# Shaping a Minibinder Against a SnoaL-like Protein

The target is a SnoaL-like domain-containing protein from Mycobacteriales. Its site combines two helical stretches with neighbouring loops, and the binder is a helical miniprotein of 65 residues.

Target sequence: MQGWEIDVREQVRQTLSDYTAATDRFDLHALAGCFAPDGVLEFTGGVEPLKGPAAIEAGLGSAMARDPDPHRQAPTHVRHHVSSIRFGSVNRDRVEVSSYFAVHTDVGLDHWGRYRDVLVEGDGRWLFAHRRITVDAFAAASLMR

Starting binder: SIQDEIFEIAKPILRILKDLKKKAREEGDEDKEIAVNRAIIRILYYAGQFLSPEMVEELLEIMRN

The predicted pose of the binder on its target:
Amino acid sequence: MQGWEIDVREQVRQTLSDYTAATDRFDLHALAGCFAPDGVLEFTGGVEPLKGPAAIEAGLGSAMARDPDPHRQAPTHVRHHVSSIRFGSVNRDRVEVSSYFAVHTDVGLDHWGRYRDVLVEGDGRWLFAHRRITVDAFAAASLMR
Amino acid sequence: SIQDEIFEIAKPILRILKDLKKKAREEGDEDKEIAVNRAIIRILYYAGQFLSPEMVEELLEIMRN
């Protein structure tokens, strides 16, 4: 593996971690900053993909602020555990990577699924051109369904 | 208008929250930073329901570094 590819893989890993840290501290501005200007956040089976950092921040904010179930507490703690990070194609300007996530909340294991990601290089950072999130299952006690 | 009034009130609130967020980070107080971030989300959501997309974009610009 050449040095440039090692550097790219490590920078991509940093962005995956930055996204996770932002979401777990509810920092939607920092989360949106992980996306390229035309970057897309998509949920499998969701209504419509969010395009661009402003739409991503506003759309996720609306989803988080909306009361999903008046009989259920919102989570106080959210922890995304990202694992099995698997690189597909790795180029100097574009990377494909997939991974699993498992989310723990106040109830323990809350839900889990898959990330399917495309990242591009911009201004010395690797940013999401596309992140597709698939939630494979929710625990019965989930706070985020 | 009610829209203009909501917009003018939301701006200084978000500026205060931005400052509190920065302070919480500098102090290493993660619980406080999370609480501030959740407040920012709620302000943008509830105020944004009355605002134009352009006004919401301006509020988001306040949160930029």

Every structure and every shift in binding described here is computed, not measured. Each step alters the working design, meaning the best one so far, and changes are dropped unless stated otherwise.

## Helix 2 and the target's Arg25 to Arg66 surface

Q: Binder Ile41 rests against target Leu28, Gly61 and Met64, and binder Tyr45 against target Ser62, Ala65 and Arg66. Is Ile41Leu with Tyr45Lys a predicted improvement?

A: No, it is a large step backward, and the binder cannot be placed reliably. Reshaping one hydrophobic side chain or swapping a ring for a charge could each spoil the fit.

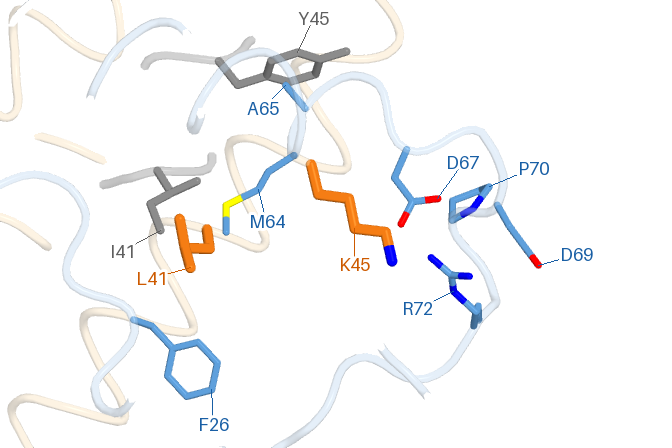
Ile41Leu and Tyr45Lys near target Phe26, Met64 and Ala65, with old side chains gray, new ones orange and target residues blue. These views use one predicted model apiece and draw its polar contacts as dashes; the discussion ignores those that don't recur across predictions.

Q: Binder Ile34 touches target Arg25 and Phe26, and binder Leu60 touches target Ala54 and Glu57. Is my colleague right to expect weaker binding from Ile34Tyr with Leu60Ser?

A: Yes, predicted binding is weaker. Tyr34 additionally reaches target Pro75 and Val78, but Ser60 holds no lasting contact. Binder Lys21 loses its salt bridge to target Asp27, and binder Arg38 its hydrogen bond to the backbone of target Pro75. These losses may outweigh the added reach.

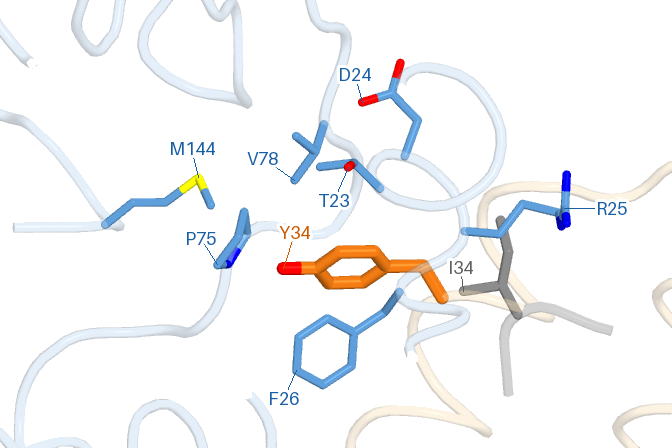
Ile34Tyr near target Arg25, Phe26, Pro75 and Val78.

Q: What does Tyr45Met alone do to predicted binding, given that the binder's tyrosine lies against target Ser62, Ala65 and Arg66?

A: It impairs it severely, leaving no trustworthy binding position. Methionine is hydrophobic but slim and flexible, so this patch probably needs the broad, rigid ring. That could also account for the result with lysine.

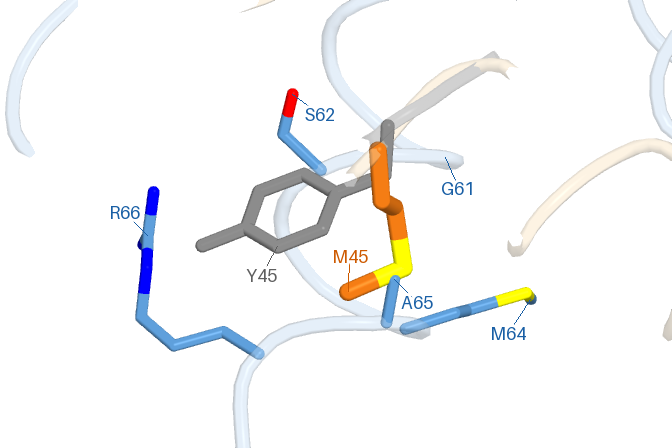
Tyr45Met laid onto the earlier design's pose, near target Ser62, Ala65 and Arg66.

Q: Binder Glu33 forms a salt bridge with target Arg25 and sits near the like-charged target Asp27. Binder Asn37 hydrogen-bonds to the backbone of target Arg25 and touches target Phe26 and Asp27. How do Glu33Asp and Asn37Arg affect the computed favourability of binding?

A: It drops steeply, and the complex becomes uncertain. Aspartate shortens the acid's reach, while arginine may be too long to reproduce asparagine's backbone bond. Either could matter.

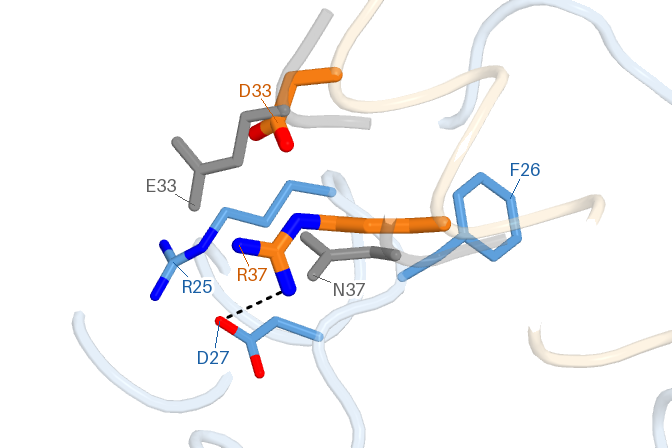
Asn37Arg and Glu33Asp beside target Arg25, Phe26 and Asp27.

Q: Binder Asn37 grips the backbone of target Arg25, and binder Arg64 leans on target His29. Do Asn37Tyr and Arg64Asn improve complementarity?

A: No, modelled binding is far worse, with no dependable arrangement. A ring may crowd position 37, and asparagine at 64 may fall short of the target's histidine.

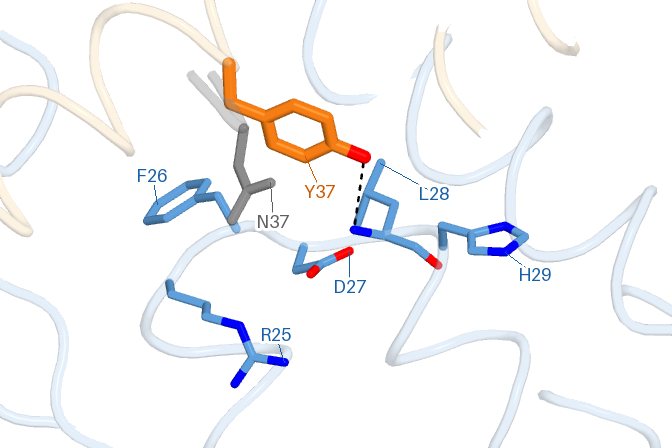
Asn37Tyr near target Arg25, Phe26 and Asp27.

## Around the target's Ala54 to Gly61 helix

Q: Binder Leu44 only grazes target Glu57, while binder Leu60 contacts target Ala54 and Glu57. Is Leu44Tyr with Leu60Ala a predicted improvement?

A: Yes, a large one, and both changes enter the working design. Tyr44 hydrogen-bonds to target Glu57 and lies against it and target Gly61, whose lack of a side chain suits a flat ring. Ala60 keeps leucine's partners and adds target Ala58, and binder Val56 and Glu57 also reach this helix. The smaller residue probably lets the helices approach, though neither change was tried alone.

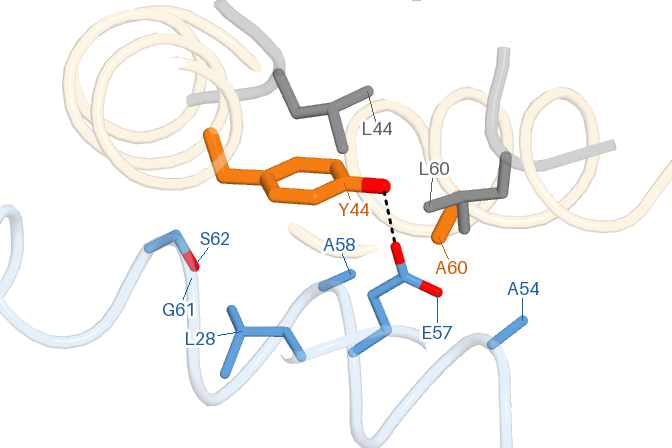
Leu60Ala and Leu44Tyr near target Ala54, Glu57, Ala58 and Gly61.

Q: Binder Glu61 touches target Ala54, and binder Met63 brushes target His29 and Glu57. My colleague thinks Glu61Asp with Met63Leu will bind more poorly; do the predictions agree?

A: Yes, and by a wide margin. Asp61 slips off the target, while Leu63 contacts target His29 and hydrogen-bonds to it through its own backbone. The contacts do not explain so large a drop.

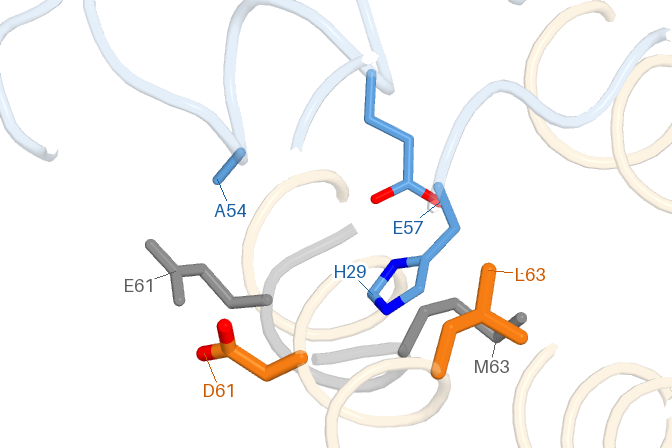
Met63Leu and Glu61Asp near target His29, Ala54 and Glu57.

Q: Binder Asn37 bonds to the backbone of target Arg25, and binder Ala60 nestles among target Ala54, Glu57 and Ala58. What do Asn37Tyr and Ala60Asp do to predicted binding?

A: They impair it greatly, and no convincing complex emerges. Besides the bulk at 37, aspartate would put a negative charge beside the target's Glu57, a plausible second penalty.

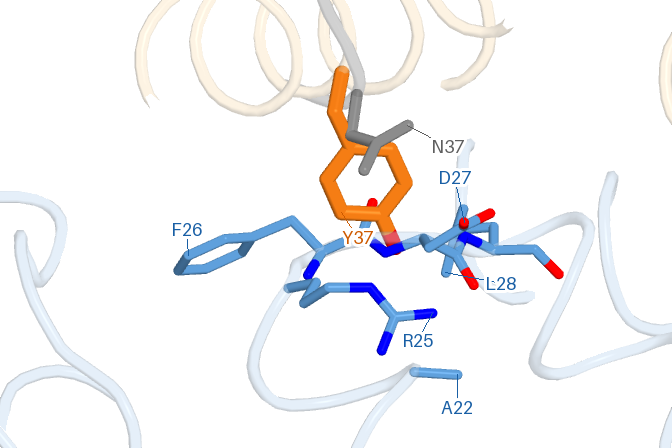
Asn37Tyr laid onto the earlier design's pose, near target Arg25, Phe26 and Asp27.

Q: Binder Pro53 has no regular target partner, and binder Glu61 touches target Ala54. How do Pro53Ala and Glu61Leu affect the computed favourability of binding?

A: It is essentially unaffected, so the working design stays. Ala53 remains clear of the target and Leu61 keeps the contact with target Ala54, suggesting that position 61 does not need a charge.

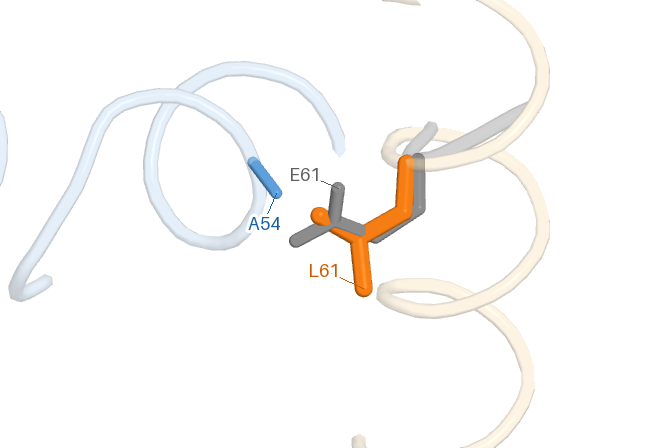
Glu61Leu beside target Ala54.

## The target's Phe26 region and the adjoining helix

Q: Binder Asn37 touches target Phe26 and Asp27 while bonding to the backbone of target Arg25. Does Asn37Arg alone improve complementarity?

A: No, predicted binding worsens sharply. Arginine gains a salt bridge to target Asp27 but gives up the backbone bond, and the binder shifts. Binder Lys21 loses its own bridge to that aspartate, and binder Tyr44 its bond to target Glu57. The compact asparagine seems to position the whole binder.

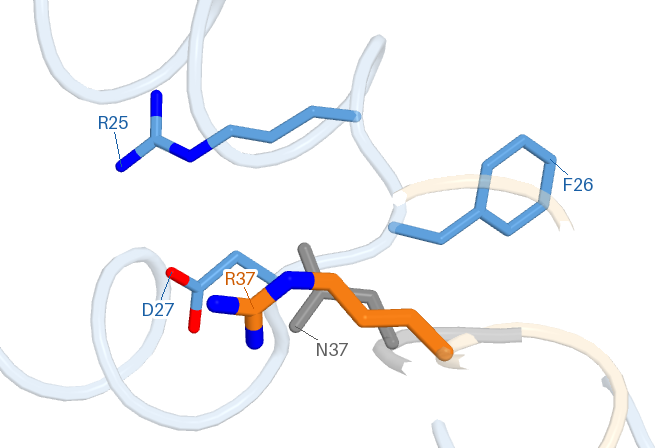
Asn37Arg beside target Arg25, Phe26 and Asp27.

Q: Binder Arg64 lies against target His29, Pro53 and Ala54. Is Arg64Trp a predicted improvement?

A: No, it is a step backward. Tryptophan retains only target His29, the binder moves, and binder Tyr44 lets go of target Glu57 and Gly61. A long, flexible side chain probably fits this edge better than a rigid double ring.

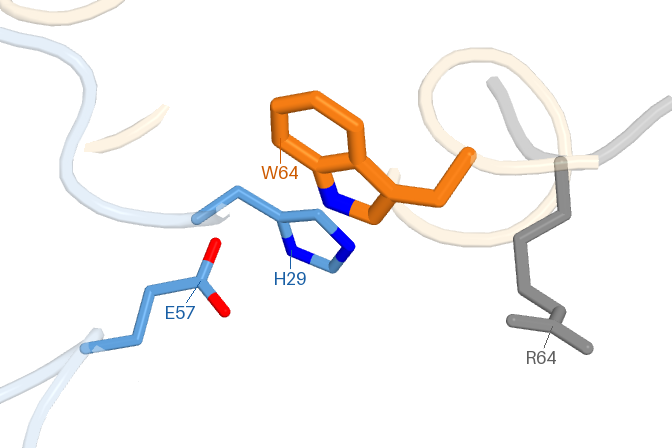
Arg64Trp near target His29 and Glu57, with the old binder laid onto the new pose.

Q: Binder Ala60 sits against target Ala54, Glu57 and Ala58. Is my colleague right to expect poorer binding from Ala60Gln?

A: Yes, predicted binding is much poorer. Glutamine hydrogen-bonds to the backbone of target Ala54 but loses the other two partners. The binder shifts, and its Tyr44 separates from target Glu57 and Gly61. The longer side chain likely props the helices apart.

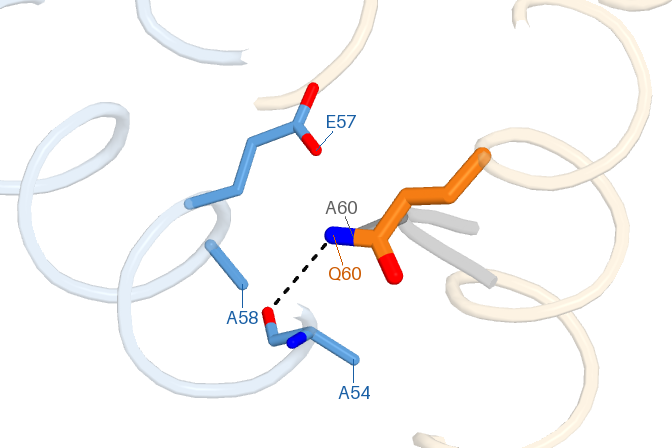
Ala60Gln near target Ala54, Glu57 and Ala58.

Q: Binder Ile34 touches target Arg25 and Phe26. Binder Arg38 also touches that phenylalanine and hydrogen-bonds to the backbone of target Pro75 and Thr76. What do Ile34Asp and Arg38Trp do to predicted binding?

A: They impair it heavily. Asp34 adds a salt bridge to target Arg25, and Trp38 meets target Phe26 and Ala74 but makes neither backbone bond. Placing an acid against the target's phenylalanine may be costly, as may the bulk at 38.

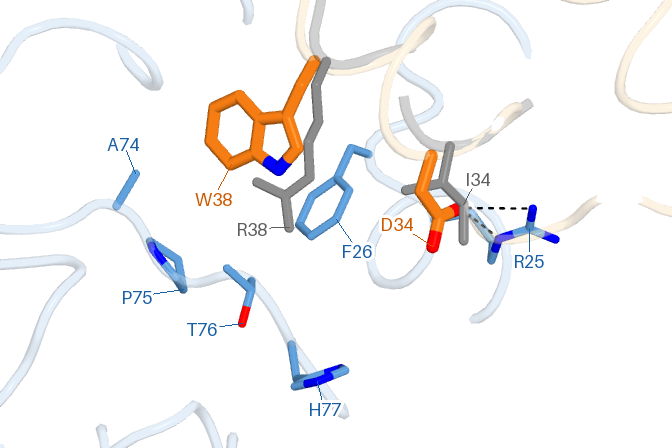
Arg38Trp and Ile34Asp near target Arg25, Phe26, Ala74 and Pro75.

Q: Binder Asn37 holds the backbone of target Arg25, and binder Ala60 meets target Ala54, Glu57 and Ala58. How do Asn37Pro and Ala60Lys affect the computed favourability of binding?

A: It falls a long way, and the binder's placement is unresolved. Proline cannot donate the hydrogen bond and tends to disrupt helices, while lysine probably overfills position 60.

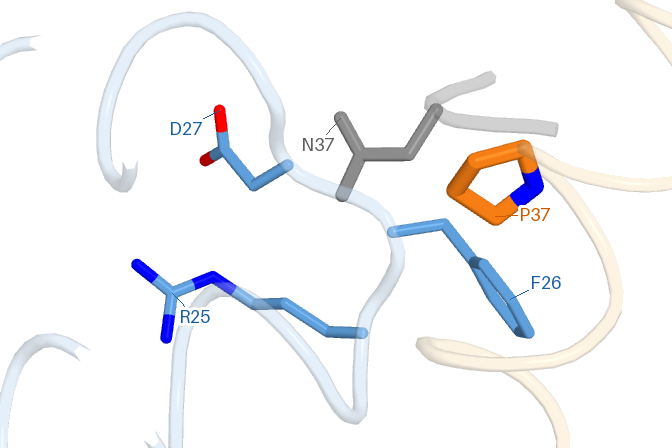
Asn37Pro beside target Arg25, Phe26 and Asp27.

Q: Binder Arg38 contacts target Phe26, Pro75 and Thr76, and binder Tyr44 contacts target Glu57 and Gly61. Do Arg38His and Tyr44Lys improve complementarity?

A: No, modelled binding is far worse, with no credible docking. Lysine could in principle pair with the target's glutamate but lacks tyrosine's flat face, and histidine has less reach than arginine. Their effects cannot be separated.

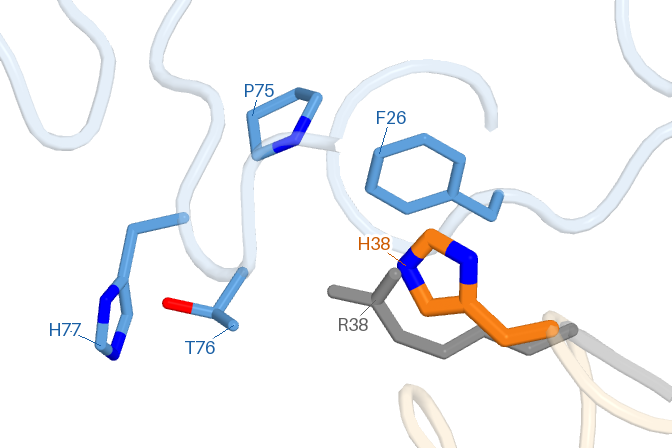
Arg38His near target Phe26, Pro75 and Thr76.

## The rim of the interface

Q: The binder's own Glu57 rests on target Ala54 and Ala55. Is Glu57Ile a predicted improvement?

A: Yes, and it joins the working design. Isoleucine touches the same two alanines, so the gain probably comes from chemistry: their methyl groups suit a hydrocarbon better than a carboxylate that prefers water.

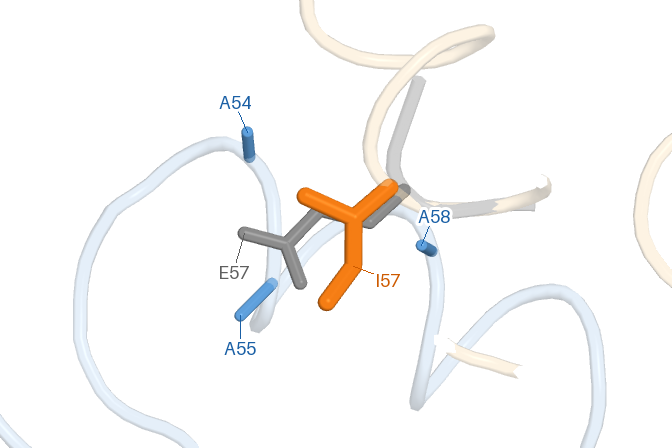
Glu57Ile near target Ala54, Ala55 and Ala58.

Q: Binder Arg38 touches target Phe26 and bonds to the backbone of target Pro75 and Thr76, while binder Glu61 touches target Ala54. My colleague expects Arg38Lys with Glu61Ala to bind more poorly; is that so?

A: No, predicted binding is stronger, and both changes are kept. Lys38 stays against target Phe26 without the backbone bonds, so those appear dispensable. Ala61 only skims target Ala54, while binder Arg64 gains hydrogen bonds to the side chain and backbone of target His29 and a contact with target Ala32. Removing the nearby glutamate may free that arginine, but neither change can take sole credit.

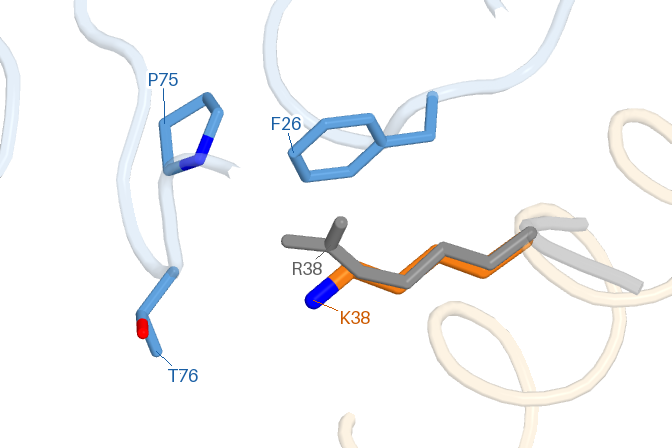
Arg38Lys near target Phe26, Pro75 and Thr76.

Q: Binder Arg42 just reaches target Ala65, and binder Glu54 makes no lasting target contact. What do Arg42Asn and Glu54Ser do to predicted binding?

A: They leave it about the same and are not kept. Neither new residue engages the target steadily, so both positions look peripheral, despite small contact changes elsewhere.

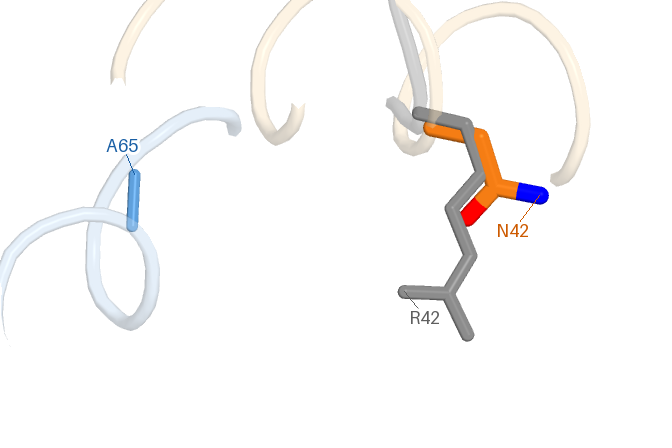
Arg42Asn near target Ala65.

## What this target asks of a binder

The best design carries Arg38Lys, Leu44Tyr, Glu57Ile, Leu60Ala and Glu61Ala. Its modelled interface is confident, and it is predicted to bind far better than the start.

Final binder: SIQDEIFEIAKPILRILKDLKKKAREEGDEDKEIAVNKAIIRIYYYAGQFLSPEMVIELAAIMRN

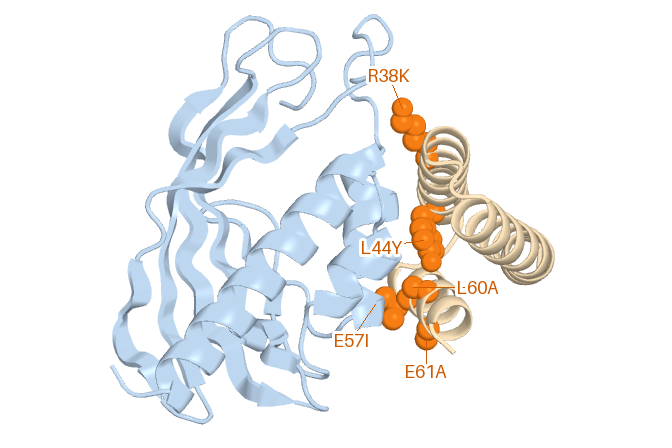
The whole final complex, with the target pale blue, the binder pale orange and side chains that differ from the start as orange spheres.

Around target Arg25, Phe26 and Asp27, the predictions favor a compact hydrogen-bonding asparagine at binder position 37, since every variant replacing it fares far worse. The best design surrounds it with hydrophobic Ile34 and Ile41 and flexible Lys38 against the target's phenylalanine, while binder Lys21 and Arg25 pair with the target's aspartate.

Along the target's alanine-rich helix, the predictions favor close, mostly nonpolar contact: tiny Ala60 and hydrophobic Val56 and Ile57 on the binder. Binder Tyr44 covers target Gly61 and bonds to target Glu57, binder Tyr45 lays its ring against target Ala65, and binder Arg64 reaches target His29 and Glu57.

They argue against bulk at binder positions 37 and 60, flexible chains in place of the tyrosines, tryptophan at 64, and an acid at 57. A new salt bridge or hydrogen bond is a poor trade when it displaces the contacts that seat the binder.